# A nanobody against a Lichenibacterium DUF6894 protein

An aspartate on a helix of the target stood out at this site, since both CDR1 and CDR2 of the starting nanobody reached toward it. The target was a DUF6894 domain-containing protein from Lichenibacterium, possibly just one domain of it. All structures were computed, and every verdict on binding was a prediction from a modelled interface, with nothing measured.

Target sequence: MPRYYFDIYDNENLFQDDYGIELESLYAARDQAIALLPDVARDVLPDGDHHTFKAVVKCRERRVRYVVSLTLDGAWVEPPTYAEGEPAPP

Starting nanobody: QVQLVESGGGLVQAGGSLRLSCAASGISLGGARTAWYRQDPGKQRALVARIRFFGRTDYDDSVKGRFTISRDNAKNTVHLQMNSLKPEDTAVYYCNAHLPYIGEDYWGQGTQVTVSS

A model of the two together, with the target as the first chain:
Amino acid sequence: MPRYYFDIYDNENLFQDDYGIELESLYAARDQAIALLPDVARDVLPDGDHHTFKAVVKCRERRVRYVVSLTLDGAWVEPPTYAEGEPAPP
Amino acid sequence: QVQLVESGGGLVQAGGSLRLSCAASGISLGGARTAWYRQDPGKQRALVARIRFFGRTDYDDSVKGRFTISRDNAKNTVHLQMNSLKPEDTAVYYCNAHLPYIGEDYWGQGTQVTVSS
Repeated sequence: MPRYYFDIYDNENLFQDDYGIELESLYAARDQAIALLPDVARDVLPDGDHHTFKAVVKCRERRVRYVVSLTLDGAWVEPPTYAEGEPAPP
Repeated sequence: QVQLVESGGGLVQAGGSLRLSCAASGISLGGARTAWYRQDPGKQRALVARIRFFGRTDYDDSVKGRFTISRDNAKNTVHLQMNSLKPEDTAVYYCNAHLPYIGEDYWGQGTQVTVSS
């Protein structure tokens, strides 16, 4: 089976995959890249209002074949007052 | 084949130290949530310490300040430094890794830690 590598970003923080995994096809690798992002987000969040989580699929020669992102952008519609307290830290 | 192998357990007197090691093969721990769990007889495994994706660490309140989790990406290992050991730290300790691009948890066979007083 072909081997694919999954580099994972949270904003500028990078994990570079040196081991990879054998998958049946490039389509399987794409689906895996999409599926991994919610798992990463669940582990990292909550941590502020802004994250772009990105997965980059590379083939055996380390050429990029697919890129997918999941973006969190939160904003106060109206800032909290002192009576409502400060937001909890991440 | 993915495999996690723990080592470093044993018998130690209260106040002593142990360093647990977990060596991984078939996966990269650098992109994993890695953790140590403990299991008491008849109970579910309980989290002791964890390294999240991108390196933040969590500890159970009972071990804060005494235990340190670390990861050596070059050797593909995760460690638990256990200091100021107490008899209540006696348990089987398991290495755990979760890789998002596999979607599965991997477990070692466990290593016994016994703290005598």

Residues are numbered sequentially along each chain, without an antibody numbering scheme. That aspartate was the target's Asp43, on a helix that also carried Leu36, Asp39 and Val40, beside strands bearing Phe6, Ile8 and Phe15. Each mutant made one change to the baseline, meaning the best nanobody up to that point.

## CDR1 between the target's strands and helix

The Gly31Leu change in CDR1 was predicted to help binding. Glycine had only grazed the target's Phe15, whereas leucine packed against Phe6, Ile8, Phe15, Asp17, Ile21 and Leu36, probably filling a largely hydrophobic hollow. The pose shifted too: the binder's Ser28 gained a hydrogen bond to target Asp17 and its Arg33 a salt bridge to target Asp39, while CDR3 lost some packing. This mutant became the baseline.

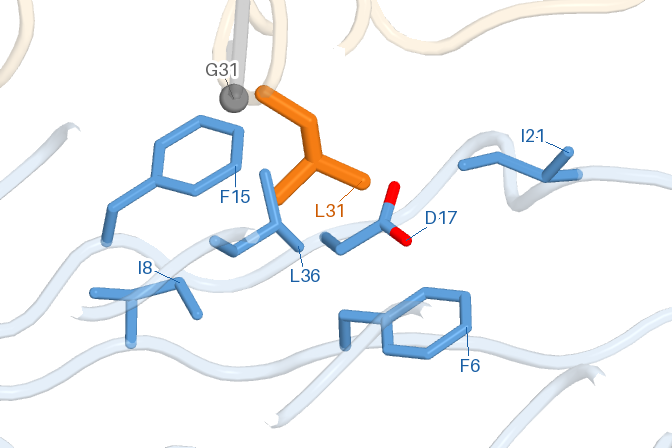
Gly31Leu near target Phe6, Ile8, Phe15 and Leu36, with the old binder laid onto the new pose, the old residue gray, the new one orange and target residues blue. Dashes in these pictures mark polar contacts in a single prediction; a bond that most other predictions lack is treated as absent in the text.

What Arg33Asn did to predicted binding was reduce it. The CDR1 arginine had formed a salt bridge with the target's Asp39, but asparagine only brushed Asp39 and Asp43. A short, neutral side chain presumably lacked both the reach and the charge for this acidic stretch of helix.

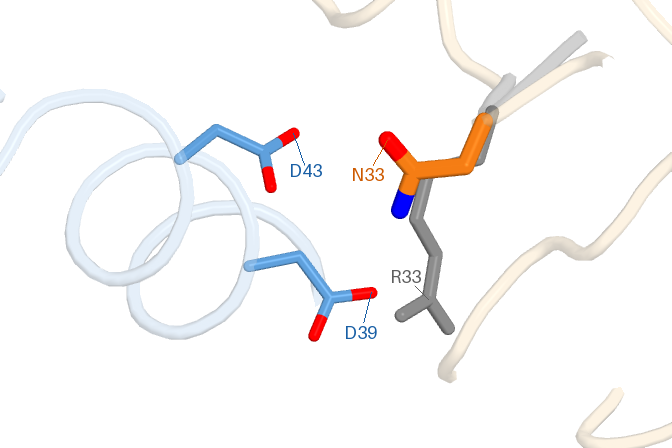
Arg33Asn with target Asp39 and Asp43.

With Arg33His applied, predicted binding went down sharply. Histidine, shorter than arginine and mostly uncharged at neutral pH, hardly met the target's Asp39, and the salt bridge disappeared. A new hydrogen bond from the binder's Tyr101 to target Asp31 evidently did not compensate.

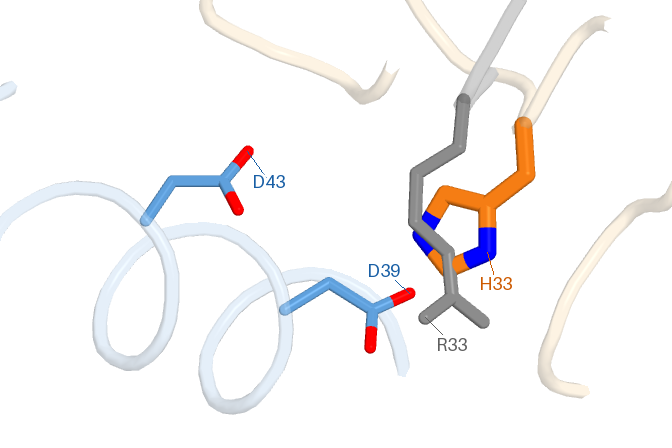
Arg33His with target Asp39 and Asp43.

The Leu31Met change hurt modelled binding badly. Methionine kept leucine's contacts with the target's Phe6, Ile21 and Leu36 but lost Ile8, Phe15 and Asp17. Both side chains are hydrophobic, so shape seemed to matter, with branched leucine covering more of the hollow than the slender, flexible methionine.

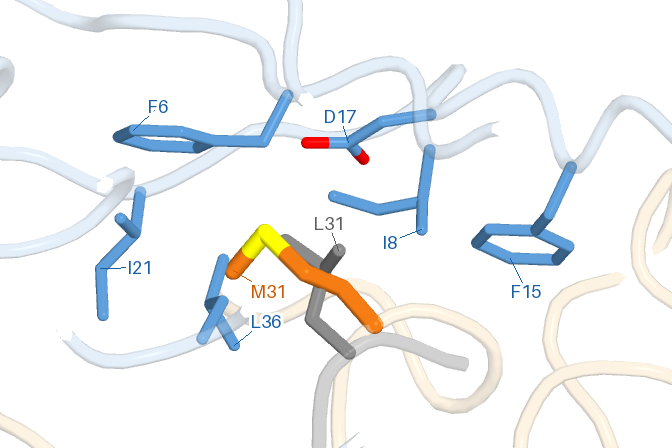
Leu31Met among target Phe6, Ile8, Phe15, Asp17, Ile21 and Leu36.

The effect of Ser28Glu was a large reduction in predicted binding. The CDR1 serine had hydrogen-bonded to the target's Asp17 and rested against Tyr19. The mutant could not be placed reliably on the target, so its contacts were unknown. Repulsion between glutamate and the target's Asp17 and Asp18 was a plausible cause, though only an inference.

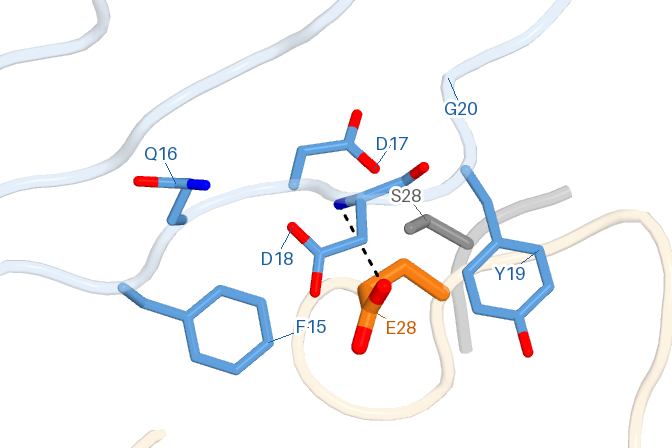
Ser28Glu beside the target segment from Phe15 to Gly20.

## The flanking loops and the hydrophobic hollow

When Leu99Ser was applied in CDR3, predicted binding went down. Leucine had lain against the target's Gln32, and serine made no lasting contact. The binder's neighboring Pro100 and Tyr101 also came off target Ala35, which suggested that the leucine had helped hold the loop against the helix.

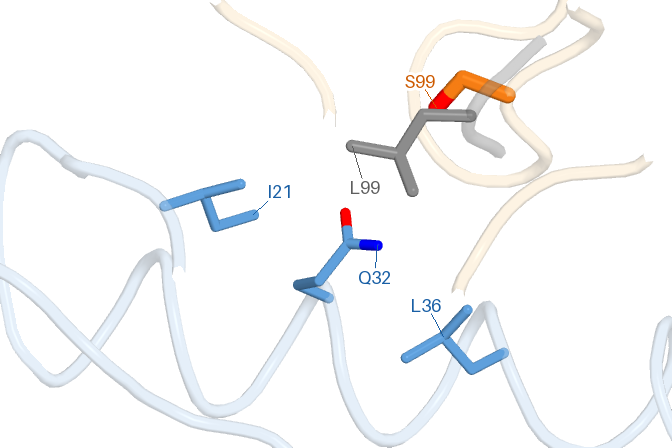
Leu99Ser with target Ile21, Gln32 and Leu36.

The Phe54Tyr change in CDR2 was about neutral for predicted binding. Phenylalanine had packed on the target's Asp10, Asn13 and Leu14, while tyrosine kept Asp10 and exchanged the others for Val40 and Val44. The position apparently had room for a ring with an added hydroxyl, but there was no clear gain and phenylalanine stayed.

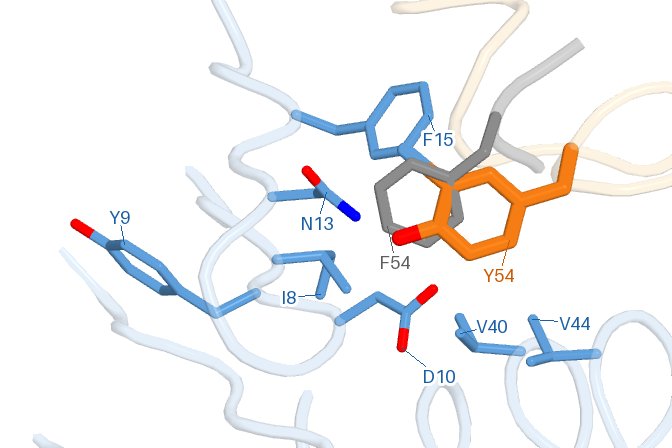
Phe54Tyr with target Asp10, Asn13, Val40 and Val44.

What Leu31Tyr did to modelled binding was reduce it greatly. Tyrosine still touched the target's Phe6, Phe15 and Leu36, but lost leucine's packing on Ile8 and Ile21. It hydrogen-bonded to target Asp17, while the binder's Ser28 lost its own bond to that residue. The rigid ring probably fitted the hollow poorly, and like methionine it missed the target's Ile8.

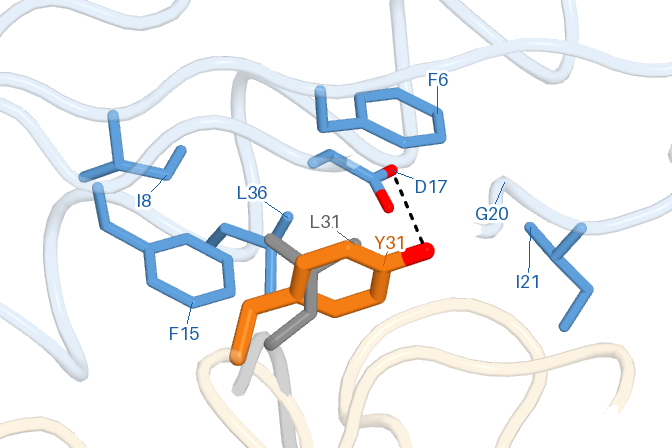
Leu31Tyr among target Phe6, Ile8, Phe15, Asp17, Ile21 and Leu36.

With Phe54Arg applied, predicted binding stayed roughly flat. Arginine replaced the ring's packing on the target's Asp10, Asn13 and Leu14 with a salt bridge to Asp10. It also lay along target Asp43 and Val44, with a backbone hydrogen bond to Asp43. The new interactions seemed only to balance the old, and the change was not kept.

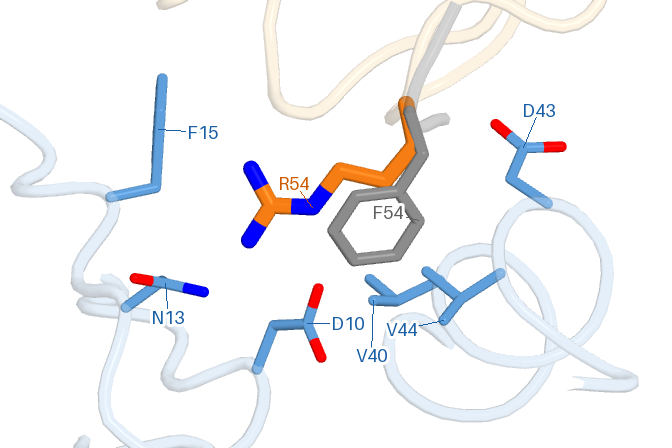
Phe54Arg with target Asp10, Asn13, Asp43 and Val44, the old binder laid onto the new pose.

## CDR2 and CDR3 along the helix

The Tyr101Asn change in CDR3 was essentially neutral for predicted binding. Tyrosine had rested on the target's Ala28, Asp31, Gln32 and Ala35. Asparagine retained only Gln32 and Ala35, but added a hydrogen bond to Gln32. This suggested that the tyrosine ring contributed little there that a small polar group could not replace. The baseline was unchanged.

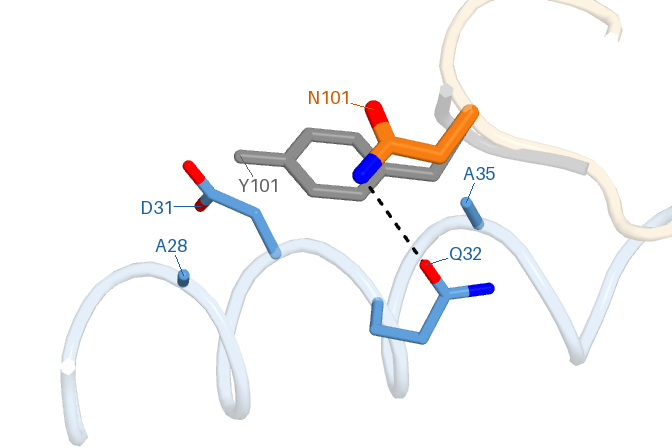
Tyr101Asn with target Ala28, Asp31, Gln32 and Ala35.

The effect of Arg52Lys in CDR2 was a large improvement in predicted binding. Both residues packed on the target's Asp43, and lysine actually lost arginine's salt bridge, so the local contacts did not explain the result. Elsewhere, the binder's Arg33 gained a hydrogen bond to the backbone of target Asp39, and its Ser28 gained packing on target Phe15 and a bond to the Tyr19 backbone. The slimmer lysine may have let CDR1 settle better. This mutant became the baseline.

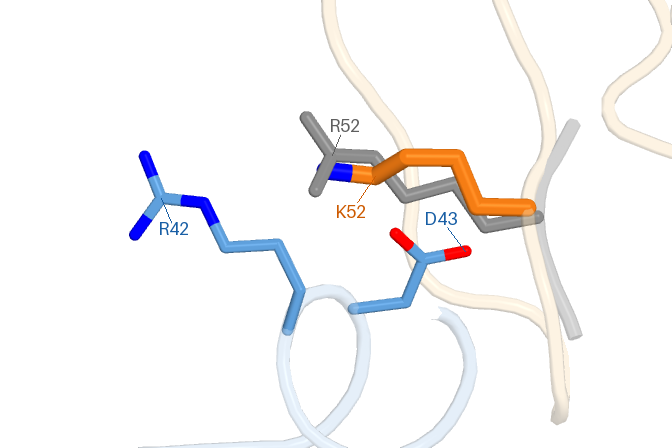
Arg52Lys with target Arg42 and Asp43.

When Phe54Leu was applied, predicted binding went down steeply. In the new baseline, the phenylalanine spanned the target's Ile8, Tyr9, Asp10, Asn13, Val40 and Val44, of which leucine retained only Asp10 and Val44. Since tyrosine and arginine had been tolerated, although on the earlier baseline, reach seemed more important here than hydrophobicity alone.

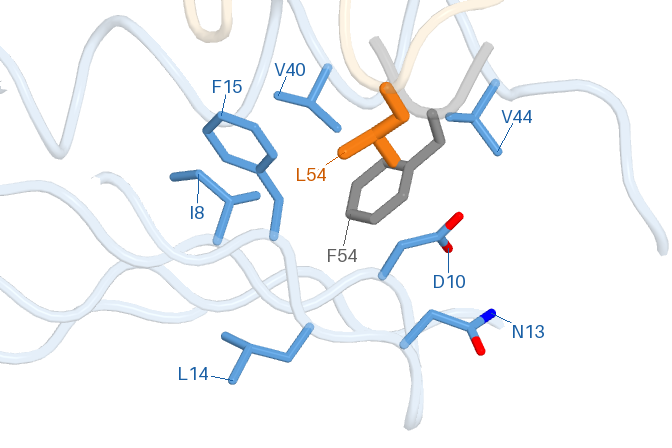
Phe54Leu with target Ile8, Asp10, Asn13, Val40 and Val44.

The Tyr101Trp change was predicted to help binding. Tyrosine had sat on the target's Asp31, Gln32 and Ala35. Tryptophan kept Gln32, reached the hydrophobic Phe6, Ile21 and Leu36, and made a backbone hydrogen bond to Asp39. The larger ring probably gained by burying nonpolar surface that neither tyrosine nor asparagine had reached in these comparisons. It was carried into the baseline.

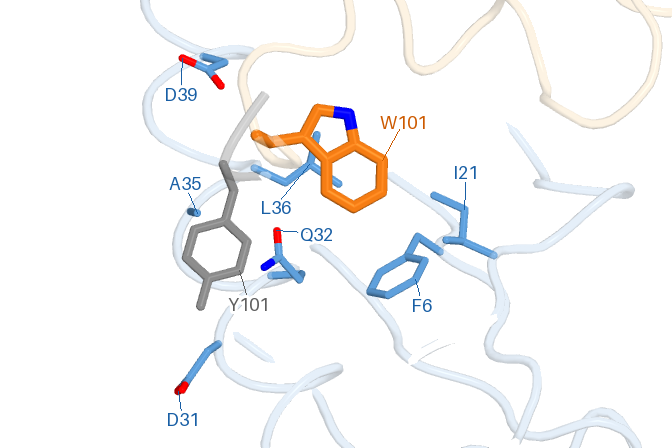
Tyr101Trp with target Phe6, Ile21, Gln32, Leu36 and Asp39.

## Around the target's Phe15 and Asp43

What Gly30Ala did to predicted binding was reduce it sharply. The CDR1 glycine had made only faint contact with the target's Ile8 and Phe15. Alanine packed on Phe15, while the binder's Trp101 lost target Ile21. These small differences hardly accounted for the drop. The loop may have needed a backbone shape, or a close approach, that only glycine allowed.

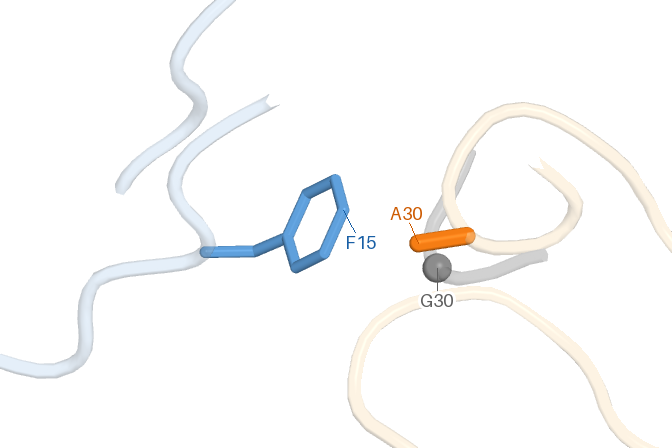
Gly30Ala beside target Phe15.

With Phe53Arg applied in CDR2, modelled binding fell a long way. Phenylalanine had covered the target's Ile8, Leu36, Asp39, Val40 and Asp43. Arginine formed salt bridges with both aspartates but gave up Ile8 and Leu36, and the binder's Trp101 came away from target Phe6 and Ile21. The added charge pairing apparently could not pay for the lost hydrophobic packing.

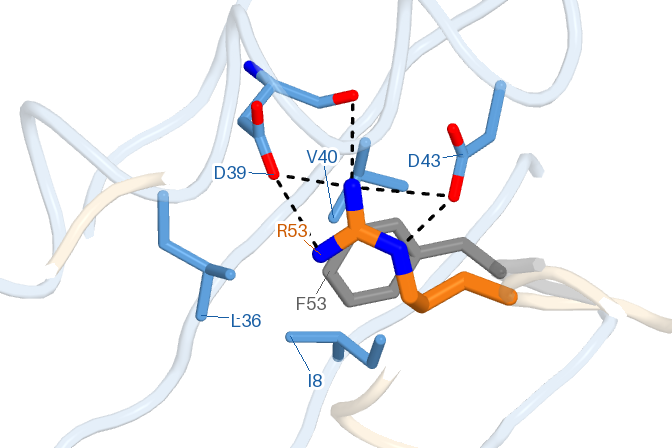
Phe53Arg with target Ile8, Leu36, Asp39, Val40 and Asp43.

The Gly30Asn change hurt predicted binding severely. Asparagine packed on the target's Phe15, which glycine had only skimmed, but the binder's Ser28 and Leu31 both lost their hold on that ring. Taken with the alanine mutant, this suggested that even a small side chain here disturbed the seating of the loop.

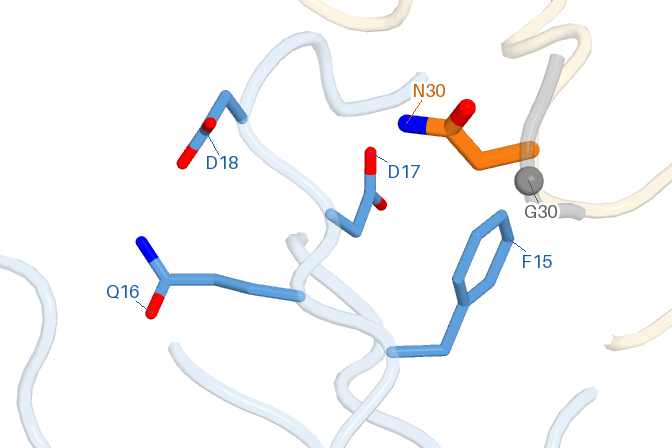
Gly30Asn with target Phe15, Gln16, Asp17 and Asp18.

The effect of Lys52Tyr was a large reduction in predicted binding. Tyrosine packed on the target's Asp43 as lysine had, but the binder's Arg33 lost its packing on Asp43 and its bond to the Asp39 backbone, and moved close to the like-charged target Arg42. Position 52 may thus have acted through Arg33, with lysine accommodating it better than either arginine or tyrosine.

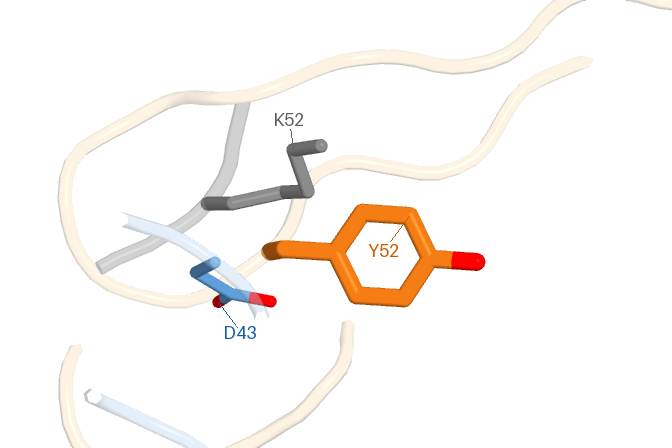
Lys52Tyr beside target Asp43.

When Arg33Met was applied, predicted binding went down sharply. Methionine preserved the packing on the target's Asp43, but could make neither arginine's salt bridge to it nor the hydrogen bond to the Asp39 backbone. Alongside the asparagine and histidine mutants, this implied that a long side chain was not enough without the charged tip.

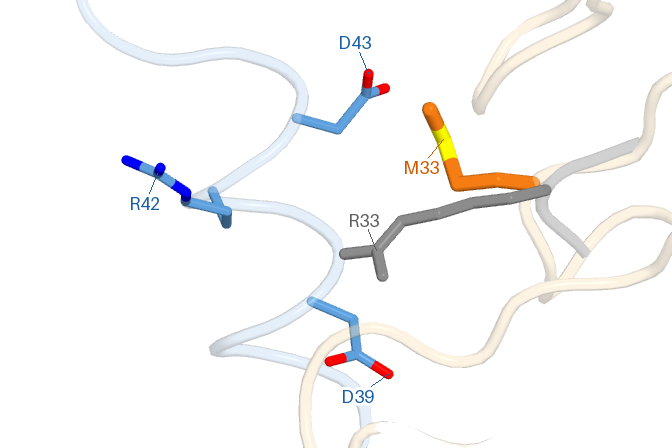
Arg33Met with target Asp39, Arg42 and Asp43.

## The whole interface

The best design carried Gly31Leu, Arg52Lys and Tyr101Trp. It was predicted to bind far better than the starting nanobody, and its interface was modelled with confidence.

Final nanobody: QVQLVESGGGLVQAGGSLRLSCAASGISLGLARTAWYRQDPGKQRALVARIKFFGRTDYDDSVKGRFTISRDNAKNTVHLQMNSLKPEDTAVYYCNAHLPWIGEDYWGQGTQVTVSS

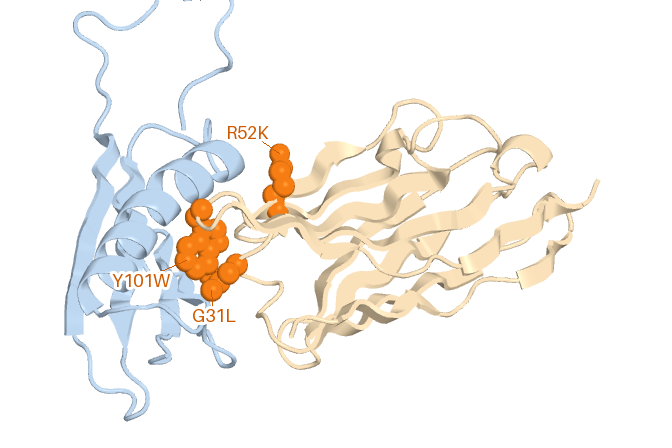
The final complex, with the target pale blue, the binder pale orange and the side chains that differ from the start shown as orange spheres.

The predictions favored close hydrophobic packing between the target's strands and helix. The binder's Leu31 covered target Ile8 and Phe15, its Phe53 covered Ile8, Leu36 and Val40, and its Trp101 reached Phe6, Ile21 and Leu36. Fit appeared to matter as much as hydrophobicity, since methionine and tyrosine both fared poorly at binder position 31. Position 54 favored a side chain with enough reach to bridge target Asp10 and the helix, and position 99 favored leucine over serine.

At the target's Asp39 and Asp43, the predictions favored arginine at binder position 33, supported by lysine at 52. Near target Phe15 and Asp17, they favored glycine at binder position 30 and a hydrogen-bonding serine at 28. They argued against an acidic residue at 28, a side chain at 30, a neutral residue at 33, tyrosine at 52, and trading the ring at 53 for extra salt bridges.